Engineer: A phenylalanine in a loop of the spider toxin CSTX-20, our target, meets two helices of a 94-residue minibinder.

The target is: WNACTKQSDCEEDECCLDNLFFKRPYCEKRYGAEQRCSAAAVYKEDKDLYYFTCPCVPMYECLGKGSLDENGNTVMKNPKCIMPTL

The starting binder is: MEELIRERIERIERVIYLDELIEERAAQGVSEREIQRMREEARRAHLLADEAAIRVLRAMAEEAERSGDPNDRRFARRQREKIEIAKARLRELQ

In silico complex, binder last:
Amino acid sequence: WNACTKQSDCEEDECCLDNLFFKRPYCEKRYGAEQRCSAAAVYKEDKDLYYFTCPCVPMYECLGKGSLDENGNTVMKNPKCIMPTL
Amino acid sequence: MEELIRERIERIERVIYLDELIEERAAQGVSEREIQRMREEARRAHLLADEAAIRVLRAMAEEAERSGDPNDRRFARRQREKIEIAKARLRELQ
């Protein structure tokens, strides 16, 4: 792993991630196109860091099948990195 | 799963808030005793964040494992590896 302080310290297919388990942020691989991903990434602009997990590679979003929970809220199931239209 | 993800986000934000507050108060020259109390609070907040993260990681891994797809199995293995790292961190924090 490579230590980092901002996103530009990492390669394009990586993000500078503080996963809370390491003492300092490091460059971790983003999820690739059409690969299973986590929608739990948290970006803090004032730090220029992601927390917990990286997002998808640039131009892709972590999207899944929408379904409704018992309260009518949309929940995402089995998300994958998909390039959104528009 | 959404409740687990939301709780984790709240815990992460608490950790970030406390770490920033500690830096601010140290720069203001508050006593070492007060800084130490704040560090203990931050340690507990970090502990709770790691516990919440493990619950999310486990749920994601279990969902992916049920699908049977090789790519989902790779994803689940990646999450379970993070769980083991988080458990080691929890032991260190306690």
């Amino acid at each position: 792993w490579n230590a980092c302080t901002k996103q530009s310290d990492c390669e394009e297919d990586e993000c500078c991630l503080d996963n809370l388990f390491f003492k300092r942020p490091y460059c971790e691989k983003r999820y690739g196109a059409e690969q299973r991903c986590s929608a739990a990434a948290v970006y803090k602009e004032d730090k220029d860091l992601y927390y917990f997990t990286c997002p998808c590679v640039p131009m892709y979003e972590c999207l899944g099948k929408g379904s409704l929970d018992e309260n009518g809220n949309t929940v995402m199931k089995n998300p994958k990195c998909i390039m959104p239209t528009l | 799963m959404e409740e687990l993800i939301r709780e984790r986000i709240e815990r992460i934000e608490r950790v970030i808030y406390l770490d920033e507050l500690i830096e601010e108060r140290a720069a203001q020259g508050v006593s070492e005793r007060e800084i130490q109390r704040m560090r203990e609070e931050a340690r507990r907040a970090h502990l709770l964040a790691d516990e919440a993260a493990i619950r999310v990681l486990r749920a994601m891994a279990e969902e992916a494992e049920r699908s049977g797809d090789p790519n989902d199995r790779r994803f689940a293995r990646r999450q379970r590896e993070k769980i083991e790292i988080a458990k080691a961190r929890l032991r260190e924090l306690q």

What should I know about the site?

Analyst: That residue is the target's F21, which shares the site with F52, Y51 and charged residues such as R36. Every structure I describe, and every gain, loss or tie, is computed rather than measured.

Engineer: The binder's D72, in helix 3, forms a salt bridge with target R36. Is D72->Q harmful or helpful?

Analyst: Harmful, the prediction says. The design has no reliable placement on the target. Glutamine lacks the negative charge, which probably weakens the pairing with R36.

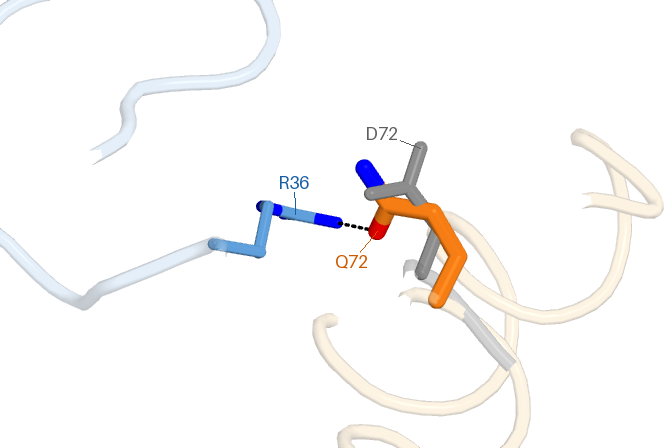
D72->Q beside target R36, with the old side chain gray, the new one orange and target residues blue. Throughout, dashed lines are the polar contacts of just the one model drawn; a bond that most other predictions lack is treated as absent in the text.

Engineer: Binder R74, also in helix 3, has no steady contact with the target. Tell me plainly whether R74->Y helps or harms.

Analyst: It harms predicted binding. The docking becomes uncertain, and the contacts don't explain why.

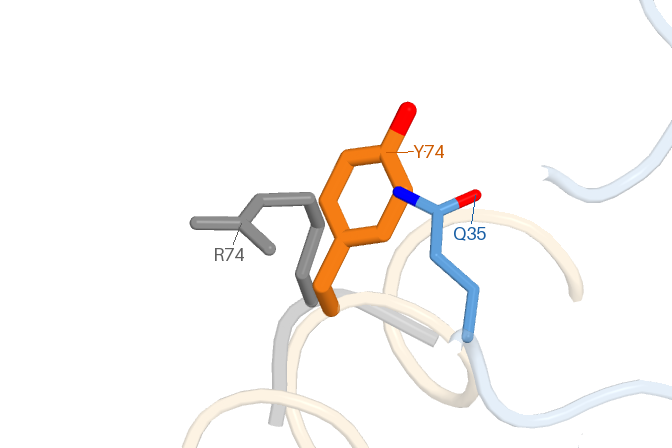
R74->Y, shown with target Q35.

Engineer: Binder F75 in helix 3 lies against target Y31, R36, C37 and S38. Say we make F75->P. Gain, loss, or no real change?

Analyst: A predicted loss, with no dependable complex. Proline removes the broad aromatic surface and tends to break helices, so either effect could be responsible.

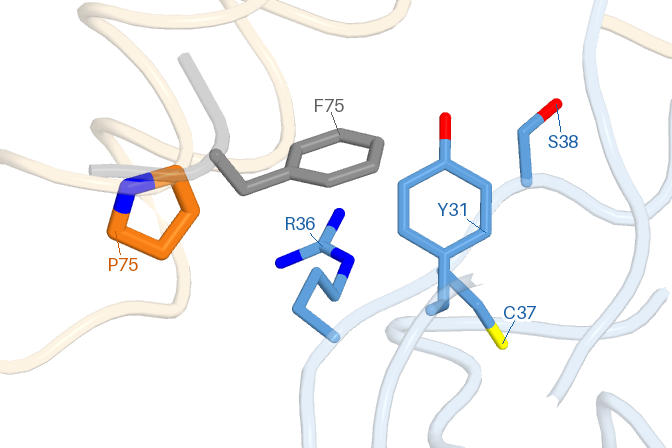
F75->P laid onto the earlier design's pose, with target Y31, R36, C37 and S38.

Engineer: In helix 2, binder E63 also makes a salt bridge to target R36. Is E63->Q harmful or helpful?

Analyst: Harmful, apparently, and the modelled binder finds no clear position. Glutamine keeps the shape without the charge, which suggests that the starting design leans on this attraction.

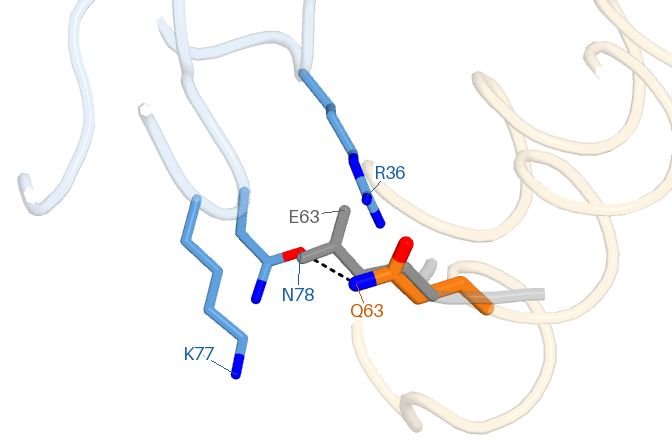
E63->Q near target R36, K77 and N78.

Engineer: Binder D50 in helix 2 rests against target F21. Plainly, does D50->V help or harm?

Analyst: It's predicted to help. Valine still touches F21, and a nonpolar side chain probably suits that ring better than a carboxylate, which is costly to shield from water. Binder R78 loses its hydrogen bond to the backbone of target K29, but this becomes the best design so far, and V50 carries forward.

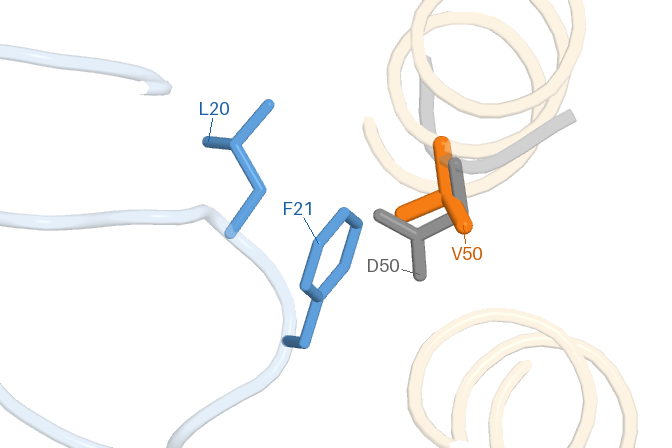
D50->V with target L20 and F21.

Engineer: Binder A86 touches the same ring from helix 3. Suppose we add A86->M. Gain, loss, or no real change?

Analyst: A large computed loss. No trustworthy arrangement emerges, perhaps because methionine needs more room than F21 leaves.

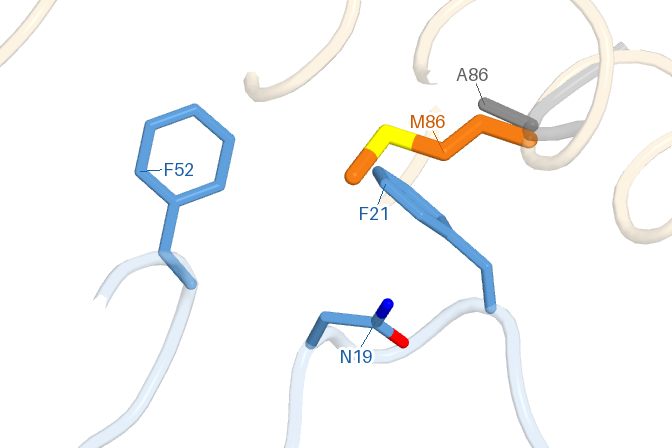
A86->M laid onto the earlier design's pose, with target N19, F21 and F52.

Engineer: In the best design so far, binder E63 pairs with target R36 and touches K77 and N78. Is E63->W harmful or helpful?

Analyst: Harmful, by the prediction. Tryptophan only grazes R36. Binder I12 gains contact with target F52, and binder K82 with F21, but binder M60 leaves F52 and binder E20 loses its salt bridge to target K47. The bulky ring may shift how the whole binder sits.

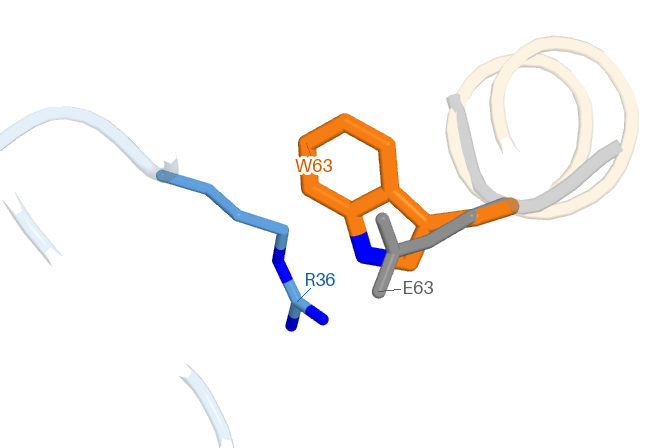
E63->W by target R36, with the old binder laid onto the new pose.

Engineer: Binder R78 in helix 3 has a salt bridge with target E28. Tell me whether R78->K helps or harms.

Analyst: Neither, really, in the model. Lysine keeps the charge but makes no lasting contact, so that bridge seems to contribute little. R78 stays.

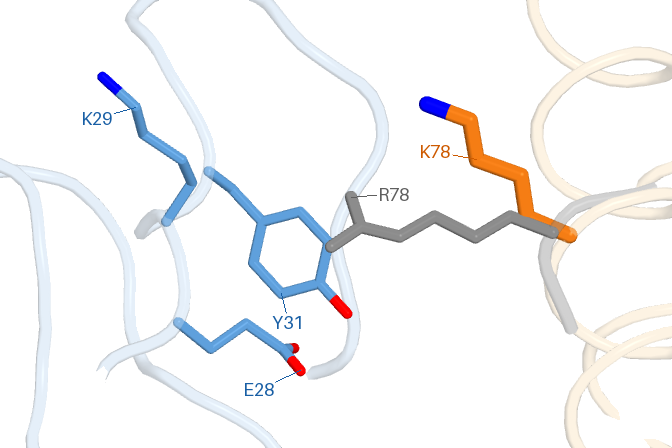
R78->K with target E28, K29 and Y31.

Engineer: Binder M60 in helix 2 sits against target S38 and F52. Say we put in M60->W. Gain, loss, or no real change?

Analyst: No real change is predicted. Tryptophan keeps both contacts and reaches target A40. There seems to be room for it but no reward for the extra surface, so it isn't kept.

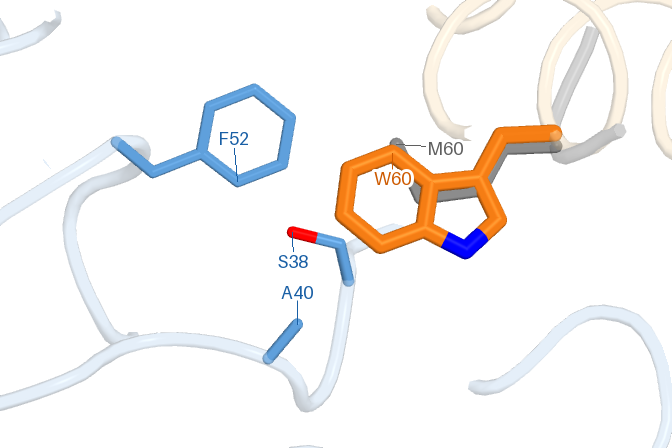
M60->W among target S38, A40 and F52.

Engineer: In helix 1, binder I16 touches target K44 and Y51. Is I16->V harmful or helpful?

Analyst: Neither, as computed. The shorter valine lets go of K44 but holds Y51, which may be the contact that matters more. I16 remains.

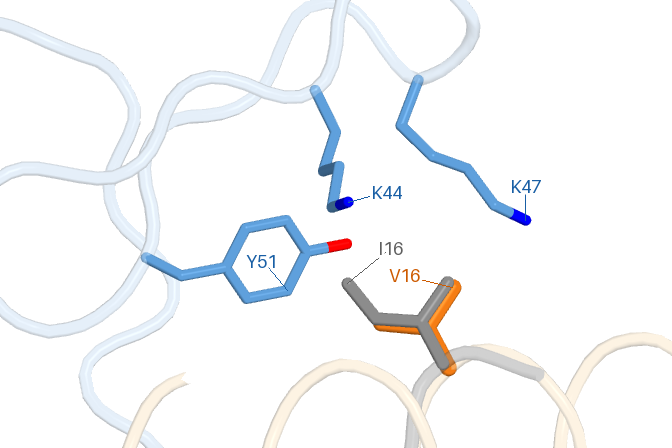
I16->V with target K44, K47 and Y51.

Engineer: Back to binder A86, against target F21. Does A86->Y help or harm?

Analyst: It harms predicted binding badly, leaving the binder's position unresolved. Aromatic rings can stack, but as with methionine, there is probably too little space.

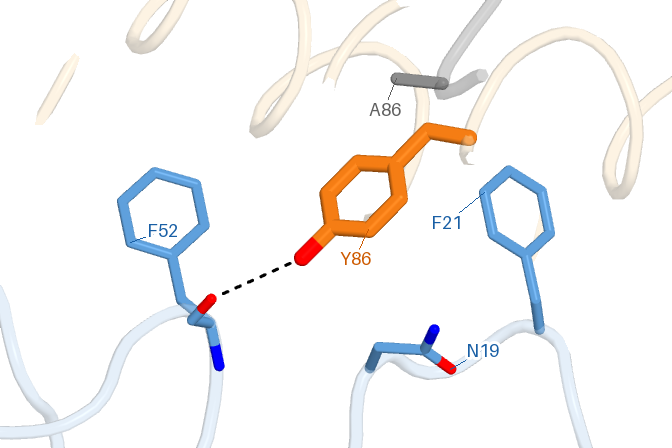
A86->Y near target N19, F21 and F52.

Engineer: Say that alanine beside target F21 becomes leucine, A86->L. Gain, loss, or no real change?

Analyst: Another large predicted loss, again without a credible docking. Leucine is nonpolar and comfortable in helices, so size is the likeliest problem shared by all three replacements.

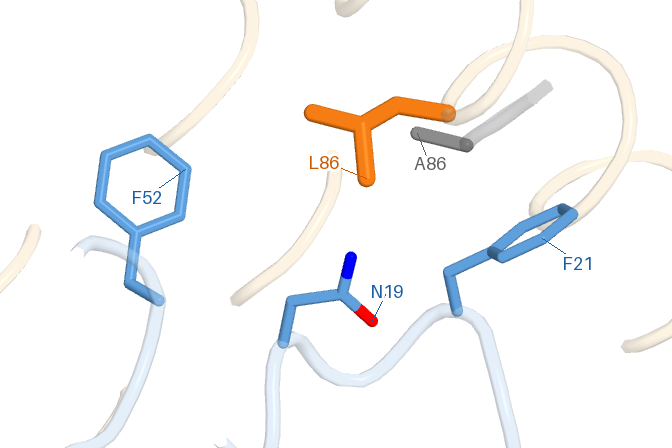
A86->L near target N19, F21 and F52.

Engineer: Binder D72 lies against target R36 and still forms its salt bridge. Is D72->K harmful or helpful?

Analyst: Very harmful, according to the prediction, and the binder can't be placed with confidence. Lysine presumably turns attraction to R36 into repulsion. Together with the glutamine result, that argues for an acid here.

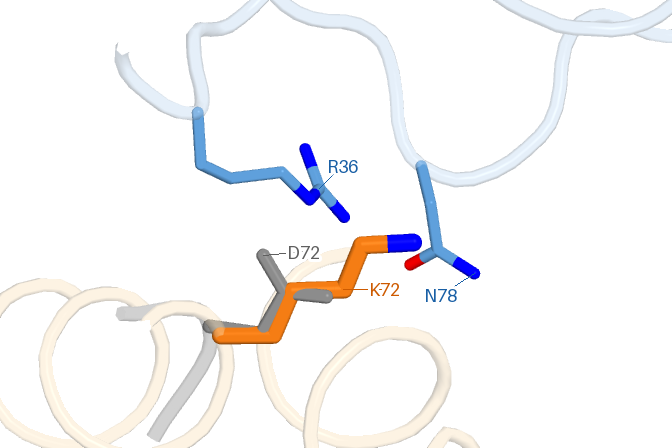
D72->K laid onto the earlier design's pose, with target R36 and N78.

Engineer: In helix 3, binder F75 now touches target Y31, R36 and C37, while binder I85 touches target F22. Tell me plainly whether F75->M + I85->S helps or harms.

Analyst: It harms computed binding severely, and no settled complex appears. Giving up an aromatic ring and a branched nonpolar side chain probably strips packing from helix 3, though I can't divide the blame between them.

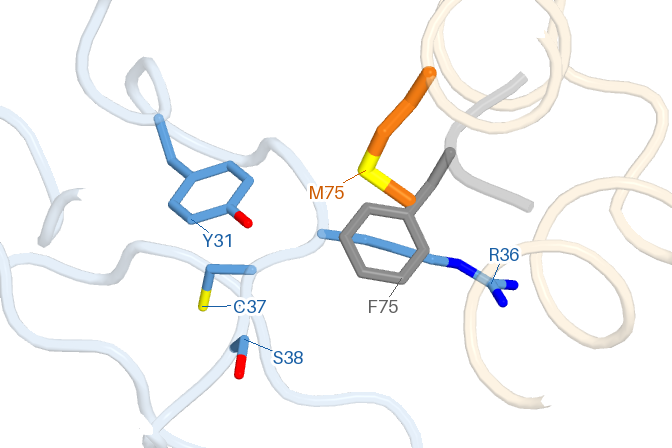
F75->M with target Y31, R36, C37 and S38.

Engineer: Binder R8 in helix 1 touches target A40 and F52 and hydrogen-bonds to the A40 backbone. Say we make R8->L. Gain, loss, or no real change?

Analyst: A large predicted gain. Leucine keeps only the F52 contact. Elsewhere, binder F75 regains target S38, and binder K82 loses its salt bridge with target E28. A compact nonpolar group probably suits F52 better than a flexible charged one, even at the price of a hydrogen bond. L8 joins V50 in the best design so far.

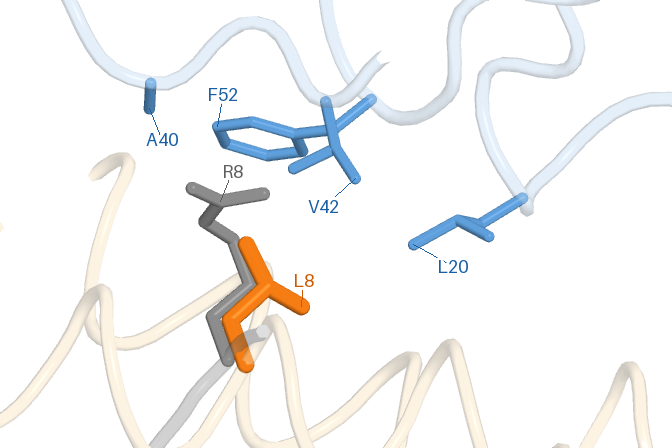
R8->L with target L20, A40, V42 and F52.

Engineer: Here binder E63 pairs with target R36, touches K77 and N78, and hydrogen-bonds to the N78 backbone. Is E63->T harmful or helpful?

Analyst: Neither, the model suggests. Threonine merely brushes N78, so the salt bridge isn't essential in this design. Glutamine and tryptophan fare worse in designs lacking L8, so either the improved background or threonine's small size might explain the tolerance. E63 stays.

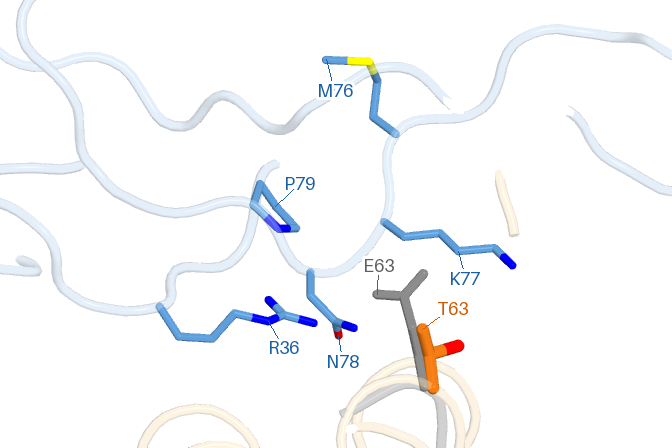
E63->T with target R36, M76, K77, N78 and P79.

Engineer: Binder I9 in helix 1 touches target V42, and binder L57 in helix 2 touches target F21 and F52. Does I9->T + L57->E help or harm?

Analyst: Neither, really, in predicted binding. Both new side chains keep those partners, while binder I12 picks up V42 and binder M60 loses F52. Glutamate's carbon stem may stand in for part of leucine, or the changes may offset each other. Neither is kept.

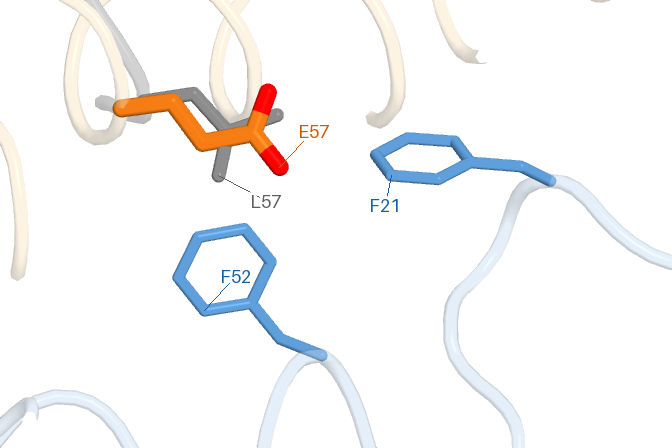
L57->E with target F21 and F52.

Engineer: Take binder I9 on target V42 again, and binder M60 on target S38 and F52. Say we make I9->A + M60->E. Gain, loss, or no real change?

Analyst: A predicted gain, and both changes are kept. Alanine hardly reaches V42, but binder I12 now covers it, and glutamate hydrogen-bonds to S38. A polar partner may suit that serine better than methionine or tryptophan does, but neither change appears alone, so neither gets the credit.

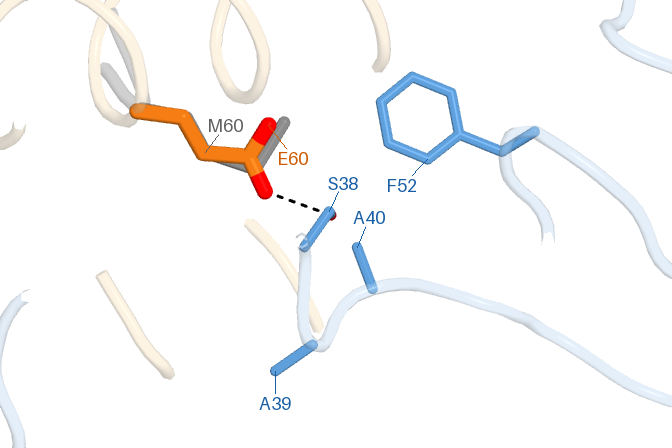
M60->E with target S38, A39, A40 and F52.

Engineer: Which design is best overall?

Analyst: The one carrying R8->L + I9->A + D50->V + M60->E. Its predicted binding is far better than the start's, and its interface is modelled with confidence.

Its sequence is: MEELIRELAERIERVIYLDELIEERAAQGVSEREIQRMREEARRAHLLAVEAAIRVLRAEAEEAERSGDPNDRRFARRQREKIEIAKARLRELQ

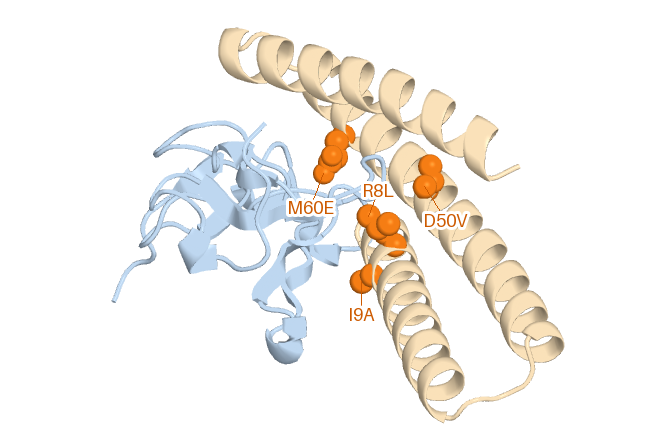
The whole final complex, with the target pale blue, the binder pale orange and side chains that differ from the start as orange spheres.

Engineer: So what does this target want from a binder?

Analyst: The predictions favor well-fitted nonpolar side chains around target F21 and F52. Binder V50, I85 and A86 meet F21, L8 and V56 meet F52, and A53 and L57 span both. The clearest preferences are leucine over arginine at 8, valine over aspartate at 50, and a small residue at 86. Binder I12 and I16 cover target Y51, with valine tolerated at 16.

Around target R36, they favor the binder's aromatic F75 and an acid at 72, although D72 isn't among the final design's contacts. Binder position 63 takes glutamate or, with L8 present, threonine. Glutamate at 60, facing target S38, is favored together with alanine at 9. Salt bridges to target E28 look dispensable.

The predictions argue against bulk at binder position 86, a neutralized or reversed charge at 72, glutamine or tryptophan at 63, tyrosine at 74, proline at 75, and trimming F75 and I85 together.